User: The target is EscE/YscE/SsaE family type III secretion system needle protein co-chaperone from Pseudomonas: MTRITHLEDILHADMQGVMRDQLLGQLTHTQQRLSEQLRLPQSPESFRALGQCLEACISAKGTIGVLWQRYHFSAAAEVRFQRGL
The starting binder is this nanobody, numbered sequentially along its chain: QVQLVESGGGLVQAGGSLRLSCAASRSVSGIKLMGWYRQAPGKQRELVADIDNNGFTNYADSVKGRFTIARDNAKNTAYLQMNSLKPEDTAVYYCNAFLKNGGPTLLWGQGTQVTVSS

Computed backbone of the complex, before any changes:
């Protein structure tokens, strides 16, 4: 099981954003699949579970984006972006 | 219930621009994500761009550098600025929004047609 500190180390070492883009791409694919499943009829339990998975997916994308930006953006570029962590 | 209302679609020549808007029908809190998908005839709906409640954006590779998503949290509105449009961008564009309050809910707009002529 990957720990939080392991992900932080991977993103910190990721100078060109290759791992960031790979992770975001995988999560975006999952987000699209979950969003399409939620358009179909679902039992109440399935609807809740798919919604929770989608929320986790969205949150993971945001966290990866924020961490990578924190580790690699210059101070000048950060003025444009809120540090809402 | 909250409804998403889309506007701004239409016919445009290649190289032109359009700006899509997507507004929630009433004020709501807890919109964690707003985004745009598109669907061409006979194809699956694909993500174009999204923006979270912190302002972080994600774009499909095919639109990077040409499309810009923005969000006005006070108005619960997302905008998609589409520049340098190509015939391949022709599709129905759907807004969606993910709400957390009261349990996770994914809302979809009705879709707006964008047609790019060569």
């Amino acid at each position: 099981m990957t720990r939080i500190t392991h992900l932080e180390d991977i993103l910190h070492a990721d100078m060109q954003g290759v791992m960031r883009d790979q992770l975001l791409g995988q999560l975006t694919h999952t987000q699209q699949r979950l969003s399409e499943q939620l358009r179909l009829p679902q039992s109440p339990e399935s609807f809740r579970a798919l919604g929770q998975c989608l929320e986790a997916c969205i949150s993971a994308k945001g966290t990866i984006g924020v961490l990578w930006q924190r580790y690699h953006f210059s101070a000048a570029a950060e003025v444009r972006f809120q540090r809402g962590l | 219930q909250v409804q998403l209302v889309e506007s701004g679609g239409g016919l445009v020549q290649a190289g032109g621009s359009l700006r899509l808007s997507c507004a929630a029908s009433r004020s709501v809190s807890g919109i964690k994500l707003m985004g745009w998908y598109r669907q061409a005839p006979g194809k699956q709906r694909e993500l174009v761009a999204d923006i979270d409640n912190n302002g972080f954006t994600n774009y499909a590779d095919s639109v990077k550098g040409r499309f810009t998503i923005a969000r006005d949290n006070a108005k619960n509105t997302a905008y998609l600025q589409m520049n340098s449009l190509k015939p391949e961008d022709t599709a129905v564009y759907y807004c969606n929004a993910f709400l957390k309050n009261g349990g996770p809910t994914l809302l979809w707009g009705q879709g707006t047609q964008v047609t790019v002529s060569s």
Where does it sit?

Expert: It lies against a helical surface. Its CDR3 covers the target's hydrophobic Leu38, Leu54 and Ile58, its lysines pair with target Glu55, and its framework meets target Gln31, Gln32 and Arg39. All structures and outcomes here are computed, and none comes from a binding measurement.

User: Binder Phe98, in CDR3, rests on target Leu54, Glu55 and Ile58. What does Phe98Tyr do?

Expert: It is expected to reduce affinity. The variant cannot be placed reliably, so its contacts are unknown. The added hydroxyl may be costly to bury against a largely hydrophobic patch.

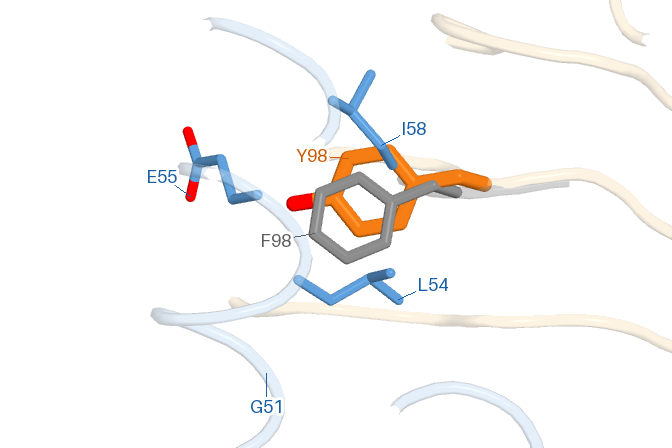
Phe98Tyr near target Leu54, Glu55 and Ile58, with the old side chain gray, the new one orange and target residues blue. Dashes in these pictures mark polar contacts in a single prediction; the text goes by what most predictions agree on, which may be fewer bonds.

User: What about Phe98Leu, on the same patch?

Expert: This variant scores below the starting design. Leucine keeps target Leu54 and Glu55 but loses Ile58, probably because it covers less surface than the ring.

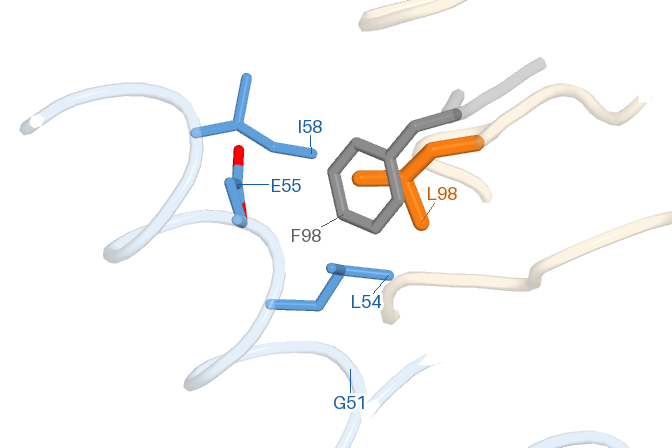
Phe98Leu with target Gly51, Leu54, Glu55 and Ile58.

User: Leu106, also in CDR3, touches target Ser35, Leu38 and Leu54. How does Leu106Ala fare?

Expert: The mutation is predicted to destabilize the complex, and no dependable binding arrangement emerges. A methyl group presumably leaves a gap beside the target's leucines.

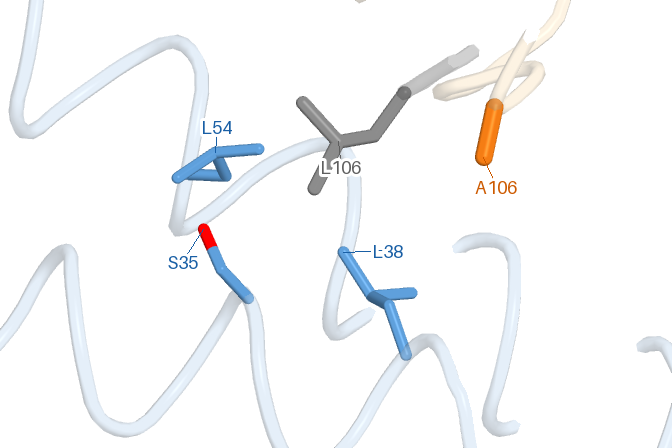
Leu106Ala with target Ser35, Leu38 and Leu54.

User: Suppose Phe98Leu, on the Leu54 patch, is paired with Pro104His, where the CDR3 proline touches target Gly51.

Expert: The pair ranks far worse than the start, with an uncertain placement. The drop exceeds that of Phe98Leu alone, suggesting that polar histidine adds a penalty, at least in this combination.

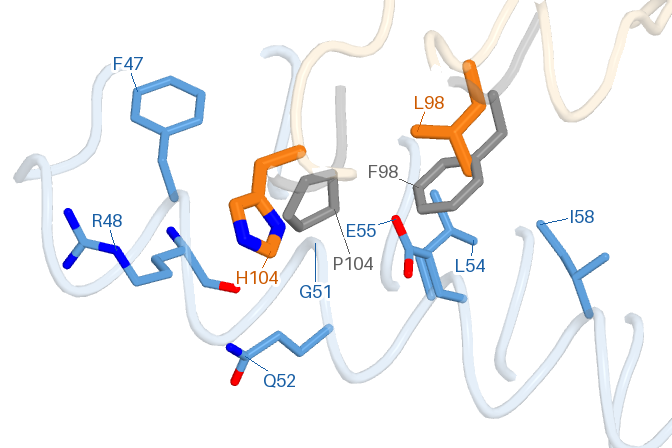
Pro104His and Phe98Leu with target residues including Gly51, Leu54 and Ile58.

User: And Pro104Phe with Thr105Glu? The proline meets target Gly51, while the threonine has no lasting contact.

Expert: Together they are expected to enhance affinity, and this variant becomes the running best. Phe104 keeps target Gly51 and reaches Phe47, while Glu105 forms no consistent contact. Glycine's lack of a side chain plausibly leaves room for a ring to lie against the helix, though the pairing prevents crediting either mutation alone.

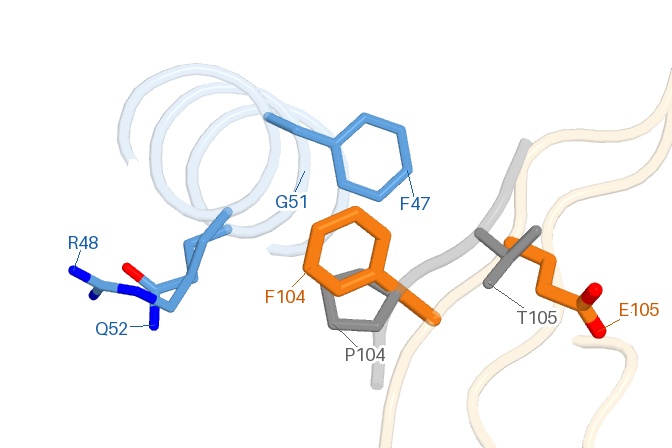
Pro104Phe and Thr105Glu with target Phe47, Arg48, Gly51 and Gln52.

User: In that design, CDR1's Leu33 touches target Ile58, and Phe104 touches target Phe47 and Gly51. What comes of Leu33Tyr with Phe104Met?

Expert: The combination is predicted to be deleterious. Tyr33 keeps target Ile58 and hydrogen-bonds to Gln31, while Met104 trades Phe47 for Arg48 and Gln52. Binder Lys32 also loses its salt bridge to target Glu55. These losses may outweigh the new bond, but either mutation could be responsible.

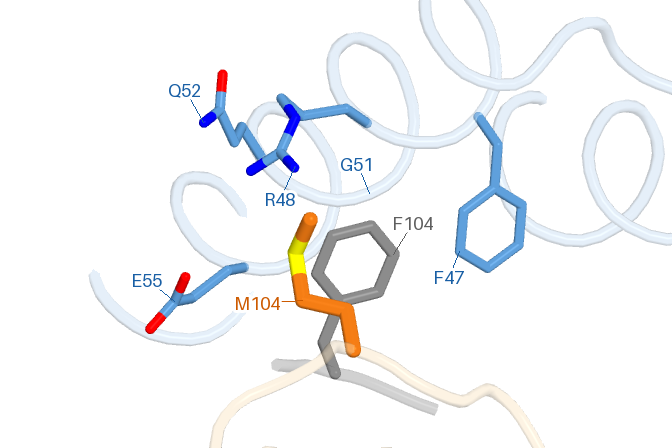
Phe104Met with target Phe47, Arg48, Gly51, Gln52 and Glu55.

User: Leu33 and Phe98 both touch target Ile58. What happens with Leu33Phe and Phe98Ile?

Expert: This variant scores far below the running best and has no trustworthy docked position. Branched isoleucine may fit poorly where the flat ring lay, or Phe33 may crowd the site.

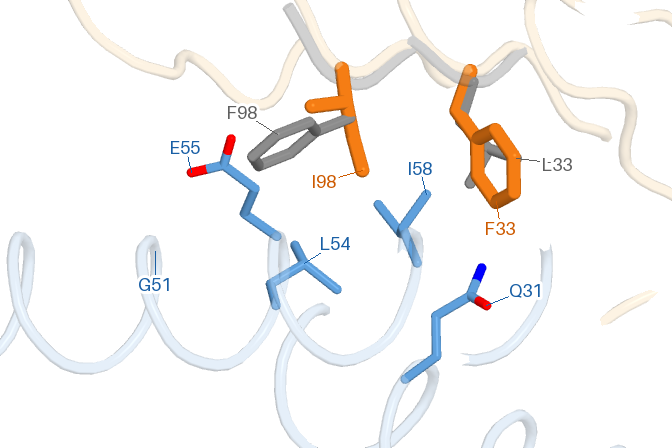
Phe98Ile and Leu33Phe, laid onto the earlier design's pose, with target Gln31, Leu54, Glu55 and Ile58.

User: Binder Asn58, in CDR2, hydrogen-bonds to target Thr28. What about Asn58His?

Expert: It is predicted to be neutral, so the asparagine stays. Histidine keeps the bond and also leans on target Leu24 and Lys61, contacts that apparently add little.

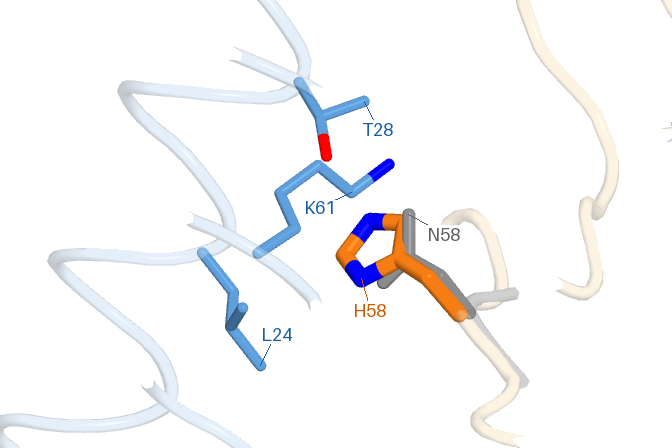
Asn58His with target Leu24, Thr28 and Lys61.

User: CDR3's Lys100 forms a salt bridge with target Glu55, and Phe104 lies on target Phe47 and Gly51. How do Lys100Gly and Phe104Tyr do?

Expert: They rank worse than the running best. Gly100 only grazes target Glu55, although binder Asn101 gains a backbone hydrogen bond to it. Tyr104 retains the ring's contacts and adds target Arg48, Gln52 and Glu55. The lost charge pair is a plausible cause, but the tyrosine may contribute.

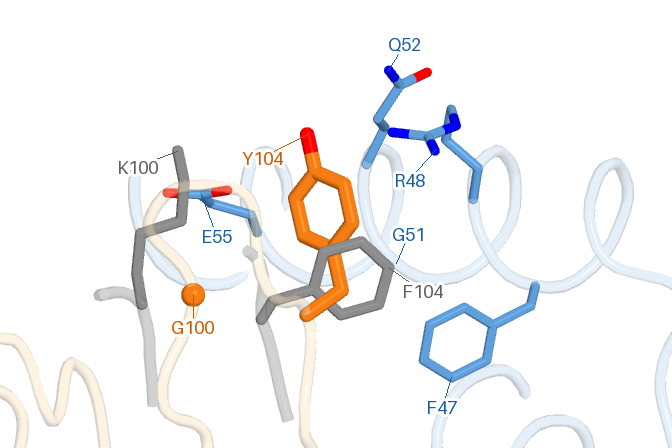
Phe104Tyr and Lys100Gly with target Phe47, Gly51, Gln52 and Glu55.

User: Phe56, in CDR2, sits against target Gly65 and Val66. What does Phe56Trp change?

Expert: Predicted affinity stays about level, and the mutation is not kept. Tryptophan lies on target Leu24 and Lys61 instead, apparently exchanging one adequate surface for another.

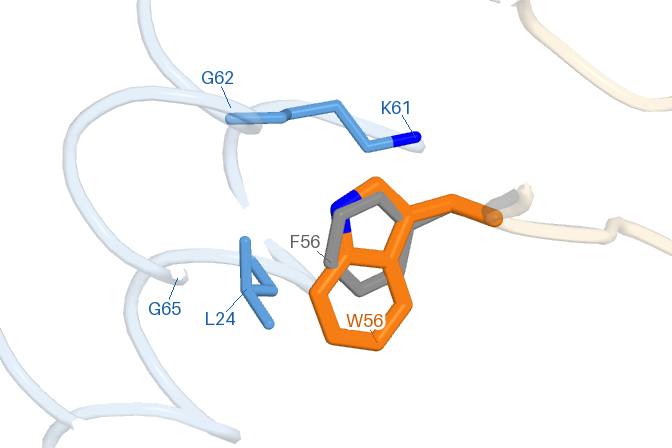
Phe56Trp, with the old binder laid onto the new pose, near target Leu24, Lys61, Gly62 and Gly65.

User: Take Phe56Ile with Phe104Leu, replacing the rings on target Gly65 and Val66 and on Phe47 and Gly51.

Expert: The variant ranks alongside the running best without replacing it. Ile56 meets target Leu24 and Lys61, Leu104 keeps only Gly51, and the nanobody shifts. Binder Lys32 loses its salt bridge and Leu106 leaves target Leu38, but binder Asn96 hydrogen-bonds to target Arg39, and Phe98 gains Ser35 and Arg39. The gains may offset the losses.

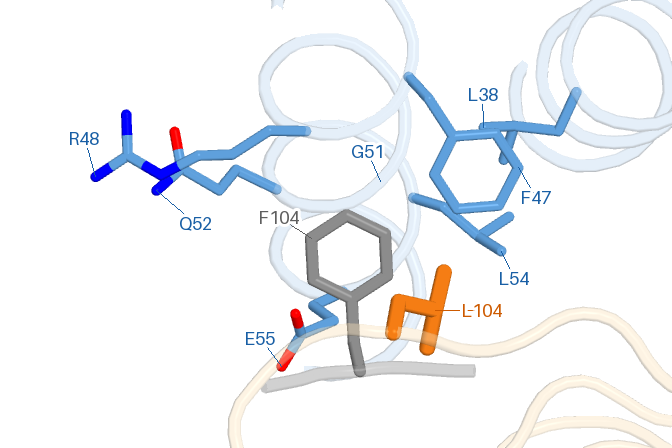
Phe104Leu with target residues including Phe47, Gly51 and Leu54.

User: At those same two sites, what about Phe56Trp with Phe104Asn?

Expert: That pair is predicted to destabilize the complex greatly. Trp56 again meets target Leu24 and Lys61, Asn104 keeps only Gly51, and binder Lys32's salt bridge disappears. Since Phe56Trp alone is neutral, asparagine is the likely cause: a small polar amide is a poor partner for target Phe47.

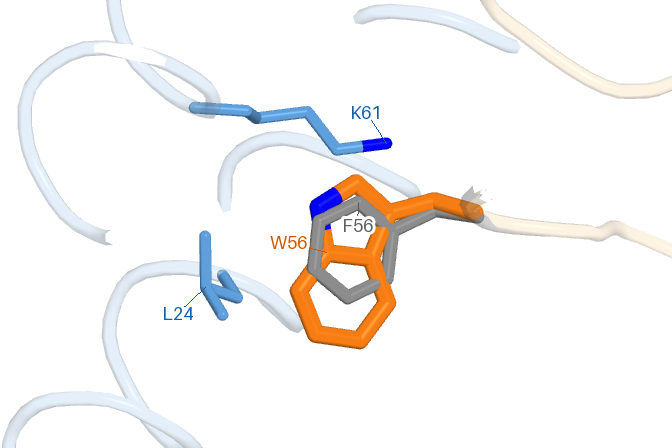
Phe56Trp, with the old binder laid onto the new pose, beside target Leu24 and Lys61.

User: CDR1's Lys32 pairs with target Glu55 and hydrogen-bonds to Ser59, while CDR2's Thr57 has no regular partner. What of Lys32Arg with Thr57Ala?

Expert: No clear change in affinity is expected, and neither is carried forward. Arginine preserves both interactions and lies against target Glu55 and Ile58. Ala57 has no lasting contact, and binder Phe56 gains target Gly62. Either positive side chain seems to serve.

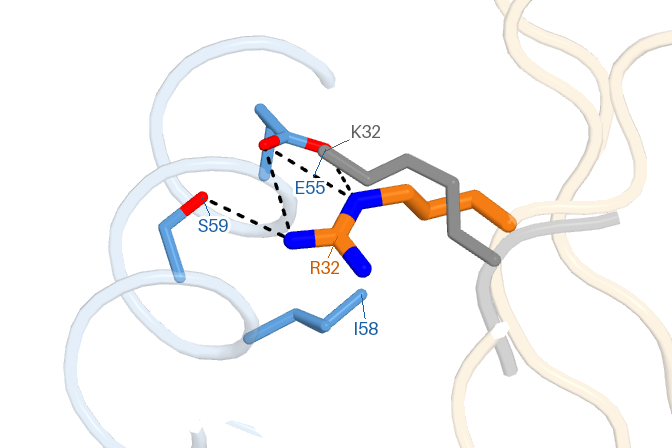
Lys32Arg with target Glu55, Ile58 and Ser59.

User: How does Phe98Trp fare, replacing the ring on target Leu54, Glu55 and Ile58?

Expert: It scores below the running best. Tryptophan keeps target Leu54 but swaps Glu55 and Ile58 for Leu38 and Phe47, while binder Leu106 loses Leu38. The larger ring seems to displace its neighbor.

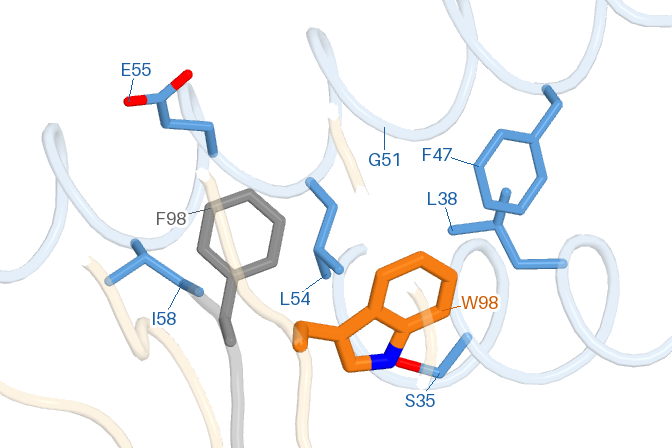
Phe98Trp with target residues including Leu38, Phe47, Leu54 and Ile58.

User: Binder Asn54, in CDR2, has no persistent contact with the target. What does Asn54Phe do?

Expert: It is predicted to be beneficial, giving a new running best. The ring settles on target Ile58 and Gly62, probably burying hydrophobic surface that the asparagine left unused.

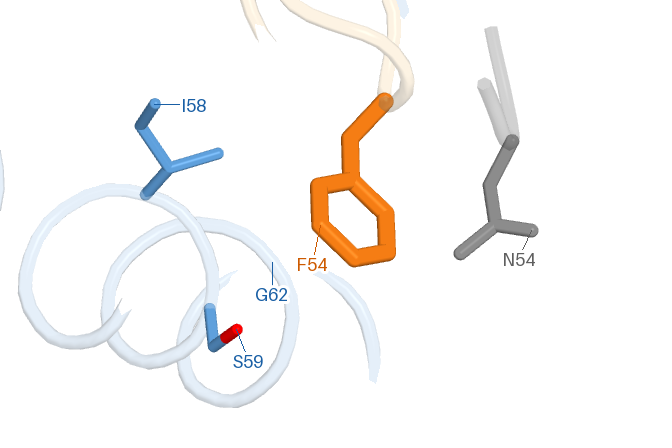
Asn54Phe with target Ile58, Ser59 and Gly62.

User: Phe104 now touches target Phe47, Gly51, Gln52 and Glu55. What about Phe104Met alone?

Expert: The variant ranks worse. Methionine keeps target Gly51 and Gln52 and adds Arg48, but gives up Phe47 and Glu55; binder Phe98 also loses target Leu38. A flexible chain seems to cover this surface less well than the ring.

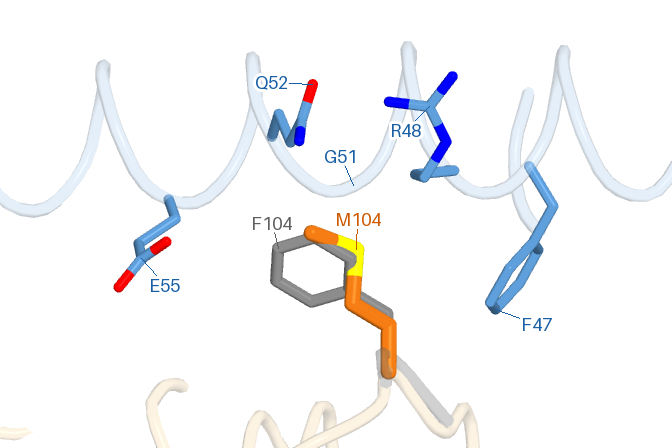
Phe104Met with target Phe47, Arg48, Gly51, Gln52 and Glu55.

User: And Phe54Leu, where the binder's ring lies on target Ile58 and Gly62?

Expert: It is expected to reduce affinity. Leucine keeps target Ile58 but exchanges Gly62 for Lys61. Binder Asp52 gains a salt bridge to target Lys61 and binder Asn58 meets target Gln32, while Leu106 loses target Leu38. A flat ring probably fits over the glycine better.

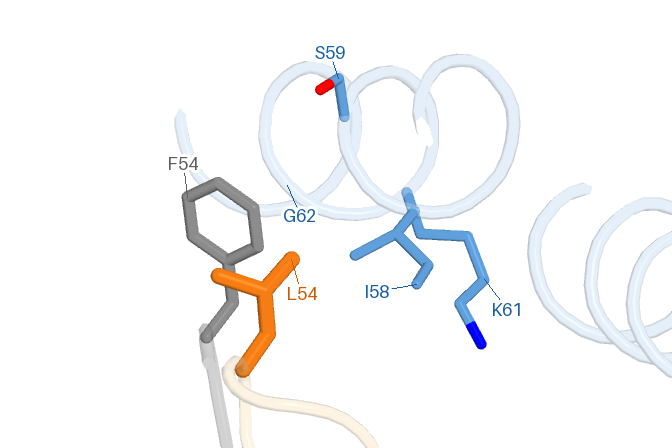
Phe54Leu with target Ile58, Ser59, Lys61 and Gly62.

User: Which design is best overall?

Expert: The one carrying Asn54Phe, Pro104Phe and Thr105Glu: QVQLVESGGGLVQAGGSLRLSCAASRSVSGIKLMGWYRQAPGKQRELVADIDNFGFTNYADSVKGRFTIARDNAKNTAYLQMNSLKPEDTAVYYCNAFLKNGGFELLWGQGTQVTVSS
It ranks far better than the start, though its predicted interface is only moderately certain.

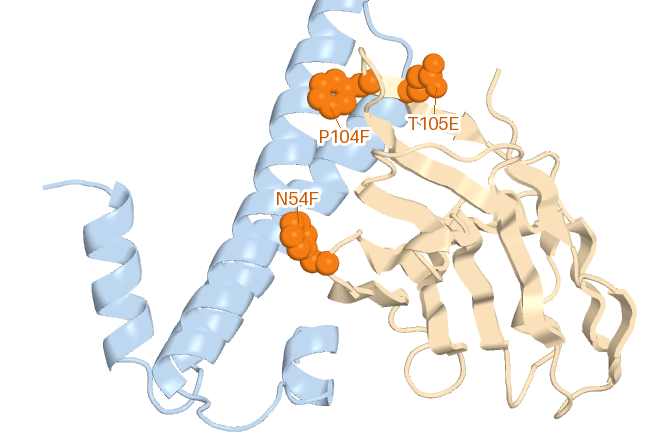
The whole final complex, with the target pale blue, the binder pale orange and side chains that differ from the start as orange spheres.

User: What does this target want from a binder?

Expert: The predictions favor hydrophobic side chains along its helices, especially flat rings over its glycines: binder Phe54 on target Ile58 and Gly62, and binder Phe104 on target Phe47 and Gly51. Between them, binder Phe98 and Leu106 cover the patch around target Leu38 and Leu54, and no replacement tried at either position does as well. The favored designs also keep positive charges at binder positions 32 and 100, facing target Glu55. Binder positions 56 and 58 appear more tolerant.

The predictions argue against resizing Phe98 or adding a hydroxyl to it, trimming Leu106 to alanine, and using leucine at binder position 54. At 104 they disfavor methionine and probably asparagine or histidine, while leucine holds level only in a double mutant with a shifted pose. Extra contacts alone are no guarantee of higher predicted affinity.